# Designing a minibinder against holo-[acyl-carrier-protein] synthase

How does a small protein grip a surface made largely of β-strands? Strands offer backbone groups that need hydrogen-bond partners, and their side chains here mix greasy leucine and isoleucine with small, polar serine. The target is holo-[acyl-carrier-protein] synthase from a Tissierellia bacterium, and the binder has 68 residues. All structures and binding outcomes here come from computation, not measurement.

Target sequence: MRPGIDLVSVERMRVLLERTPRFLERYFTEAEQAYIGDGARKAERMAAAFAAKEAVAKAMGTGFRGFTLQEIELSHRESGEPYIVLRDQALELFHSMGYTSISCSISHTDEMAAAIVIIEGGRD

Starting binder: ELEINVQLTPKNAPVAAKAMVELLRKAPGRTFTFVLTNPNGSKLTVPAVEDPESIRRLEEAVRETVRR

The two are predicted to dock like this:
């Protein structure tokens, strides 16, 4: 069983959005982009998704070797509950390492986003 | 203030506690509020900071939450 955590500055994300126009398109899925939107909470929601992706990579113990940020998606149920979707090489690696489940706990304010990820399973 | 909802089980509790402590250590002086929930739906709300006494209370709250 493996943990991963990350803590991301919302202001850092706001600056990044201003200086790198295609950052969102390059590193976030279409579903994430739709949820993040263009409203007052854009930087906060991006920071939360970024923190989730980083926390997953840390919990897997591999970093982003062999897969990209878009392969780890932060999604939301109708209730608003966050969950992680793995795709492509990230999903294959997850299964090959014997991992069985992934949970996330996410929070953000206008200043910070925090993510806690716990991956269950794994090879001895 | 960051309010983080954490679903705890007896199995994940030690790892979840370690993760929460690690999060506190990345932001000394910042207060986190952890809402700890067990499978029965019981909740315990714990404000915590990067401080030995606060960490000990958080770790005890984790154990208390999963004791049901």
């Amino acid at each position: 069983m493996r943990p991963g955590i990350d803590l991301v500055s919302v202001e850092r994300m706001r600056v990044l959005l201003e200086r790198t126009p295609r950052f969102l398109e390059r590193y976030f899925t279409e579903a994430e982009q739709a949820y993040i939107g263009d409203g007052a909470r854009k930087a906060e929601r991006m920071a939360a998704a970024f923190a989730a992706k980083e926390a997953v990579a840390k919990a897997m113990g591999t970093g982003f070797r062999g897969f990209t940020l878009q392969e780890i998606e932060l999604s939301h149920r109708e209730s608003g509950e966050p969950y992680i979707v793995l795709r492509d090489q990230a999903l294959e690696l997850f299964h090959s390492m014997g991992y069985t489940s992934i949970s996330c706990s996410i929070s953000h304010t206008d200043e910070m986003a925090a993510a806690i990820v716990i991956i269950e399973g794994g090879r001895d | 203030e960051l309010e983080i909802n954490v679903q705890l089980t007896p199995k994940n509790a030690p790892v979840a506690a370690k993760a929460m402590v690690e999060l506190l250590r990345k932001a000394p002086g910042r207060t986190f509020t952890f809402v700890l929930t067990n499978p029965n739906g019981s909740k315990l709300t714990v404000p915590a900071v990067e401080d030995p006494e606060s960490i000990r209370r958080l770790e005890e709250a984790v154990r208390e939450t999963v004791r049901r």

At the start, the binder's first strand makes backbone hydrogen bonds to target S105 and S107, just after the loop residue L2. Its first helix lies over target M1, P3 and I5, and its second strand reaches L7 and E111. Every swap is in the binder.

## L2→F and E22→L

This variant leaves predicted binding about the same. Binder L2 rests against target S107, H108, T109 and M112, and the larger phenylalanine also reaches A113 and A114. On the helix, E22 lies against target I5, which leucine only grazes. Binder K11 gains a salt bridge to target E120, but the new contacts bring no net benefit, and the starting design stays.

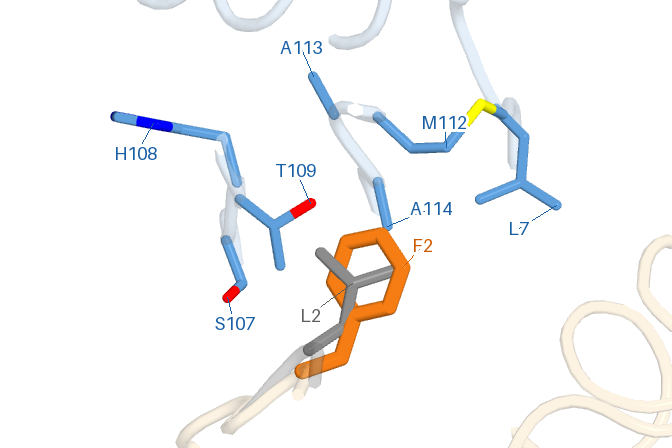
L2→F near target S107, M112 and A114, with the old side chain gray, the new one orange and target residues blue. Here and below, any dashes link polar atoms that lie close in one sampled model; only those that persist from model to model count as bonds in the text.

## E22→L and L23→R

These swaps are predicted to weaken binding sharply, and no reliable pose emerges. Binder L23 normally sits among target I5, L7, A114 and I116. Since E22→L is tolerated in the previous variant, the likely cause is arginine's charge in this hydrophobic patch.

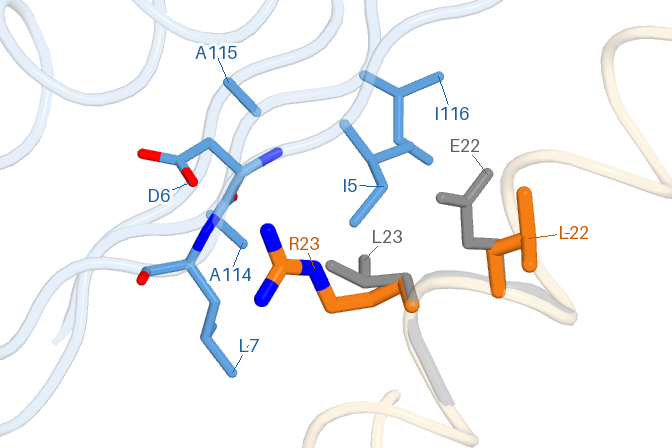
L23→R and E22→L, laid onto the earlier pose near target I5, L7 and I116.

## E3→Q and F32→A

The modelled interface deteriorates badly, leaving the binder's placement uncertain. Binder E3 bonds to target S107 through the backbone, which glutamine could also do. Alanine lacks the ring that F32 sets against target L7, making it the stronger suspect, though neither swap is tested alone.

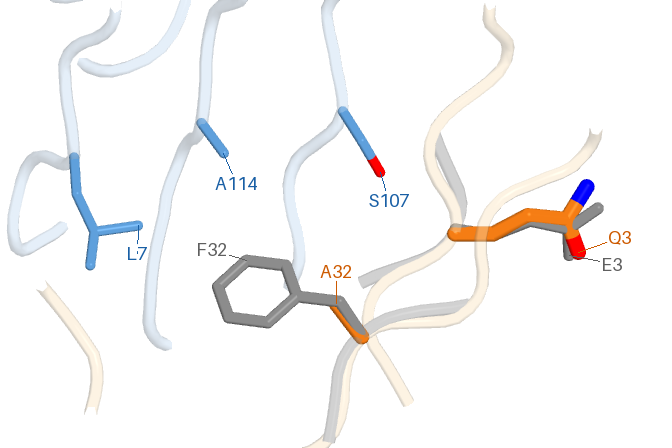
E3→Q and F32→A, laid onto the earlier pose beside target L7, S107 and A114.

## A16→I and E22→R

This pair is expected to hurt greatly and yields no dependable pose. Binder A16 only brushes target I118, while E22 contacts I5. Isoleucine may crowd the helix, or arginine may be repelled by the binder's own K26, about a turn away.

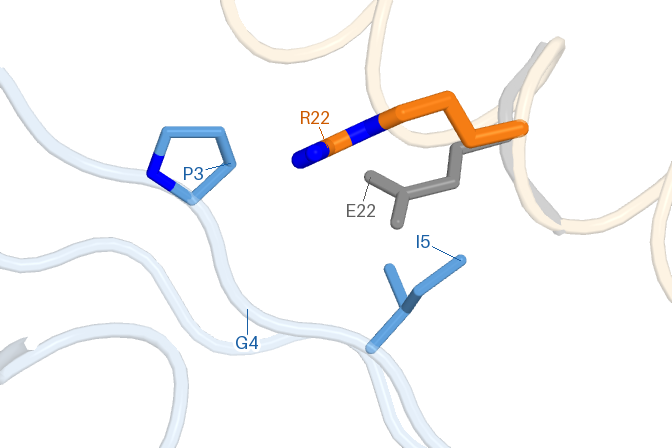
E22→R near target P3, G4 and I5.

## L2→F and F34→Y

Predicted binding is essentially unchanged. F2 again extends to target A113 and A114. On the second strand, Y34 skims target I116 just as F34 does, so its added hydroxyl has no evident role. The variant is not kept.

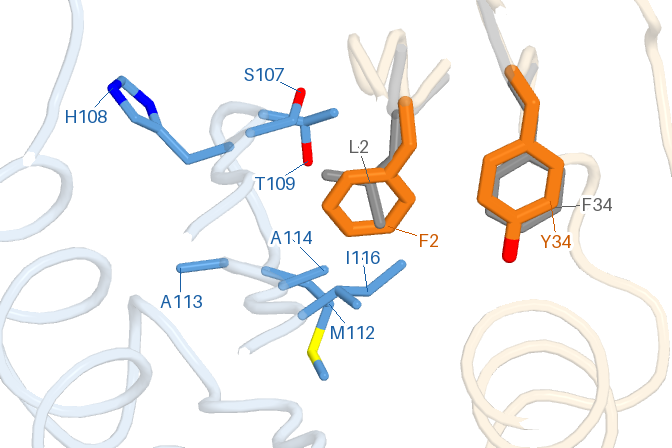
L2→F and F34→Y with target S107, M112, A114 and I116.

## E22→A and L23→N

The modelled interface deteriorates severely, and the binder shifts to a different pose. A22 leaves target I5 and only grazes S105. N23 makes a backbone hydrogen bond to S105 and still contacts I116, but loses I5, L7 and A114. A small polar amide is probably poor cover for that greasy surface.

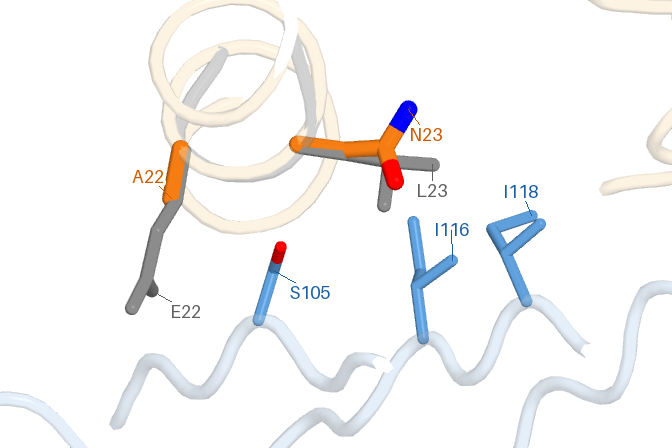
L23→N and E22→A near target S105, I116 and I118, with the old binder laid onto the new pose.

## A16→Q and M20→G

Together these are predicted to impair binding greatly, with no trustworthy pose. Binder A16 and M20 make only glancing contact with target I118 and I116, so lost contacts explain little. Glycine's flexibility may destabilize the helix.

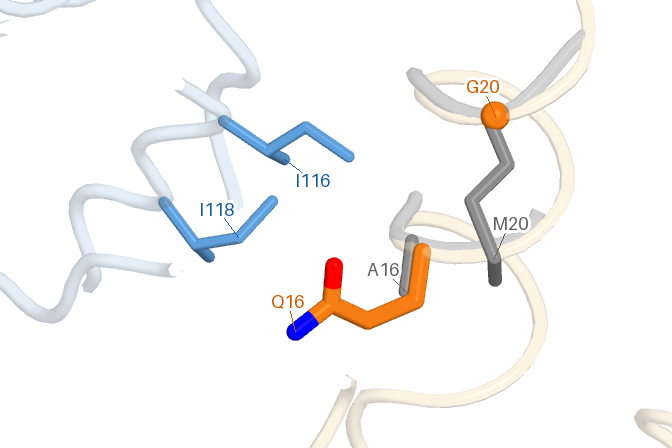
A16→Q and M20→G beside target I116 and I118.

## N5→S and E22→D

The variant is predicted to weaken binding drastically and has no well-defined placement. Binder N5 bonds to target S105 through the backbone, which serine retains. Aspartate keeps E22's charge but has less reach toward target I5 and suits helices less well. Either swap could be responsible.

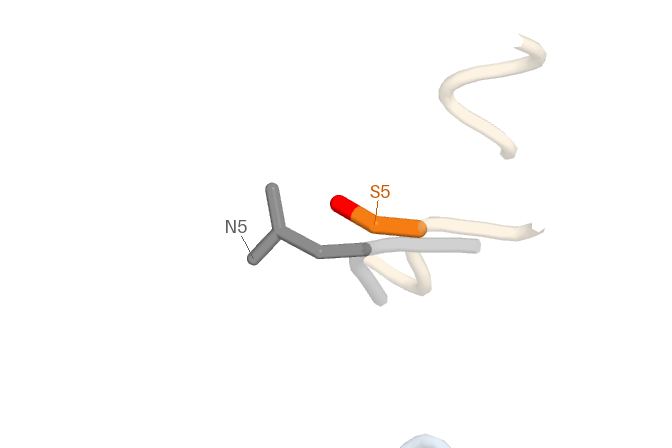
N5→S, with no target residue close enough to be drawn.

## L2→F and E22→W

These swaps are expected to hurt substantially, and the pose becomes uncertain. Phenylalanine has already been accommodated beside target M112, so suspicion falls on tryptophan, which may be too bulky where E22 meets target I5.

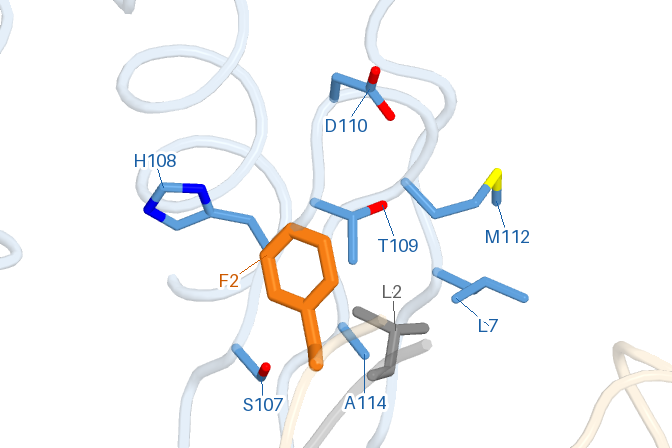
L2→F, laid onto the earlier pose near target S107, T109 and M112.

## A16→S and E22→A

Here the modelled interface deteriorates markedly, with no convincing pose. Alanine shortens the side chain that meets target I5, and serine puts a hydroxyl near target I118. Lost packing and a less stable helix are both plausible.

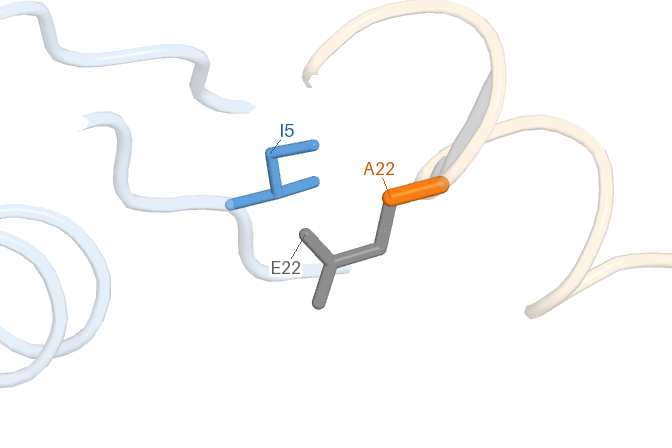
E22→A beside target I5.

## E1→G and L44→I

This pair is predicted to strengthen binding and becomes the best design so far. G1, like E1, only brushes target T109, and position 44 on the third strand makes no lasting target contact with either side chain. Binder L2, however, now reaches target A114. Glycine may let the terminus settle, or isoleucine may stabilize the binder's sheet. Both swaps are carried forward.

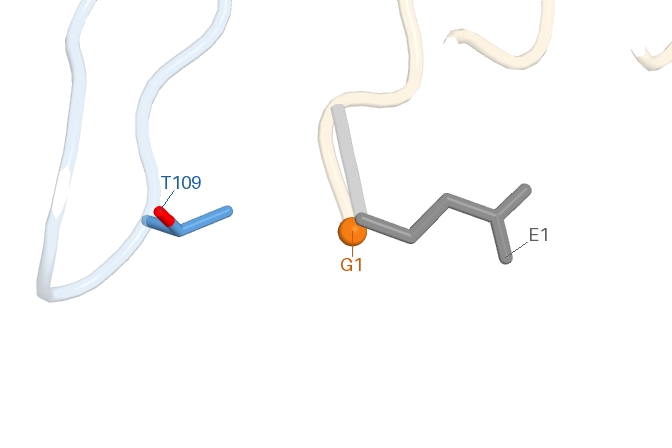
E1→G beside target T109.

## L2→V and I4→T

Against the new best design, these are predicted to impair binding severely, and no reliable pose remains. Valine has less reach than L2 toward target M112 and A114. Threonine is smaller and more polar than I4, which lies against target S105 and S107. Both probably thin the nonpolar packing.

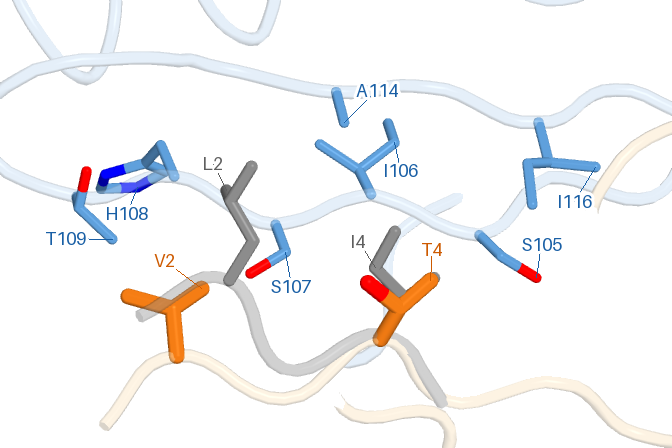
L2→V and I4→T, laid onto the earlier pose along target S105 to T109.

## L2→D and K11→Q

This variant is expected to hurt badly and cannot be placed with confidence. Aspartate brings a charge to L2's niche by target M112 and A114, where shedding water would likely be costly. Glutamine may also disturb the contact between the binder's loop residue K11 and target M1.

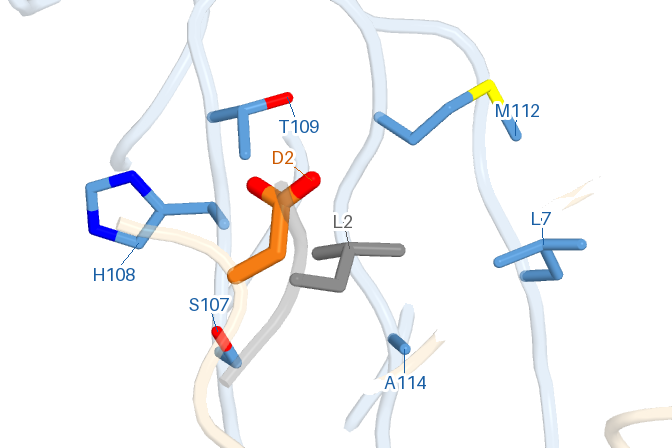
L2→D, laid onto the earlier pose near target H108, M112 and A114.

## G1→Y and L2→F

These swaps are predicted to weaken binding greatly. Yet Y1 still grazes target T109, and F2 keeps leucine's contacts while adding A113, so the contacts do not explain the loss. Phenylalanine's earlier tolerance points toward tyrosine, or toward the two rings together.

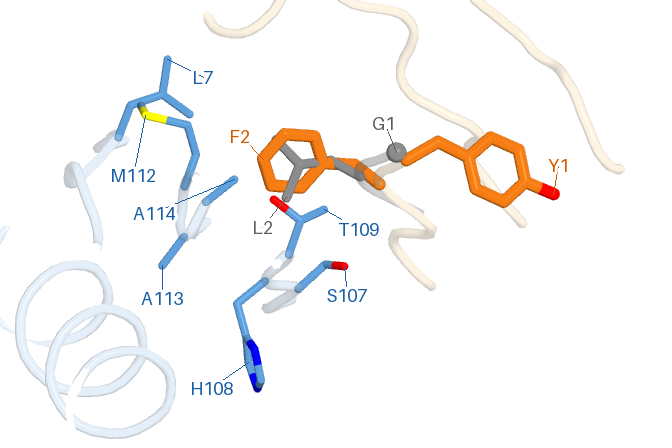
L2→F and G1→Y near target T109, M112 and A113.

## G1→Y and R30→Y

The modelled interface deteriorates sharply. Y1 has no persistent target contact. Binder R30 forms a salt bridge with target E111, whereas uncharged Y30 rests against target M1 instead. Binder L2 also loses A114, and I4 loses S105. The missing bridge may matter, but so may tyrosine at position 1.

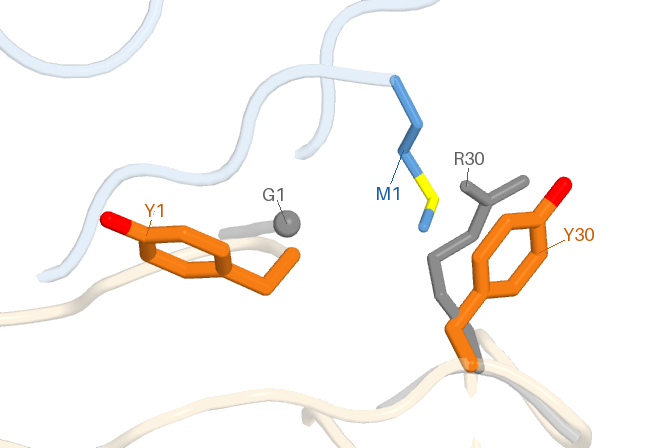
R30→Y and G1→Y with target M1, the old binder laid onto the new pose.

## I4→L and V6→I

This pair is predicted to improve binding. L4 keeps target S105 and S107 and adds I106, while I6 brushes I116 as well as the S105 that valine grazes. Slightly longer hydrophobic side chains plausibly fill space along the paired strands, though neither is tested alone. Both are kept in the new best design so far.

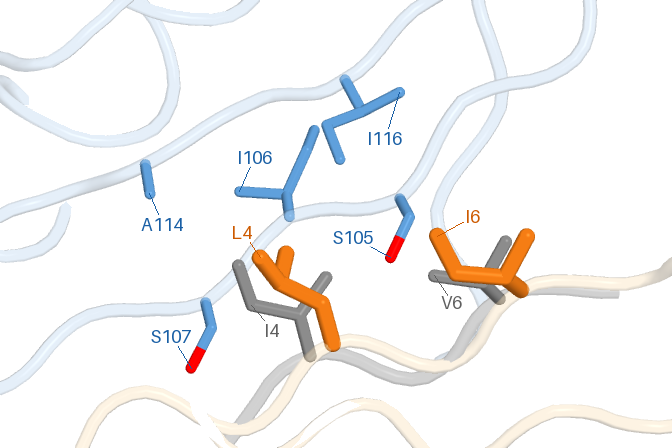
I4→L and V6→I beside target S105, I106, S107 and I116.

## L2→E and E22→Y

The variant is expected to hurt considerably, with no dependable pose. Glutamate puts a charge where L2 meets target M112 and A114, and tyrosine puts a large ring where E22 meets I5. Both echo earlier unfavorable variants, and neither is kept.

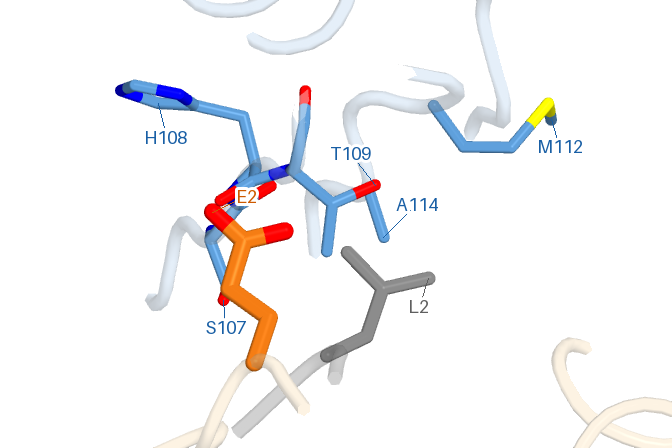
L2→E, laid onto the earlier pose near target S107, M112 and A114.

## The resulting design

The best design overall carries E1→G, I4→L, V6→I and L44→I. It is predicted to bind far better than the start, with a confidently modelled interface.

Final binder: GLELNIQLTPKNAPVAAKAMVELLRKAPGRTFTFVLTNPNGSKITVPAVEDPESIRRLEEAVRETVRR

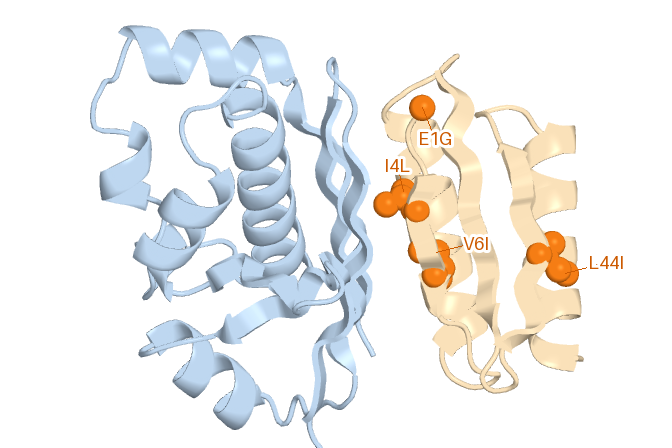
The whole final complex, with the target pale blue, the binder pale orange and changed side chains as orange spheres.

## What this target wants

The predictions favor a binder strand whose positions 3 and 5 make backbone hydrogen bonds to target S107 and S105, flanked by hydrophobic side chains. Position 2 suits leucine and can tolerate phenylalanine, while leucine at 4 and isoleucine at 6 do well together. Glycine at 1 is favored alongside isoleucine at 44.

On the helix, the predictions favor L23 against target I5, L7, A114 and I116. E22 suits I5, and only leucine appears in a tolerated variant as its replacement. The best design also keeps K11, N12 and V15 against target M1, and R30 paired with E111.

Because the swaps come in pairs, individual warnings are tentative. The predictions argue against acidic or shorter side chains at 2, polar ones at 23, large rings at 1 or 22, and stripping back M20 or F32.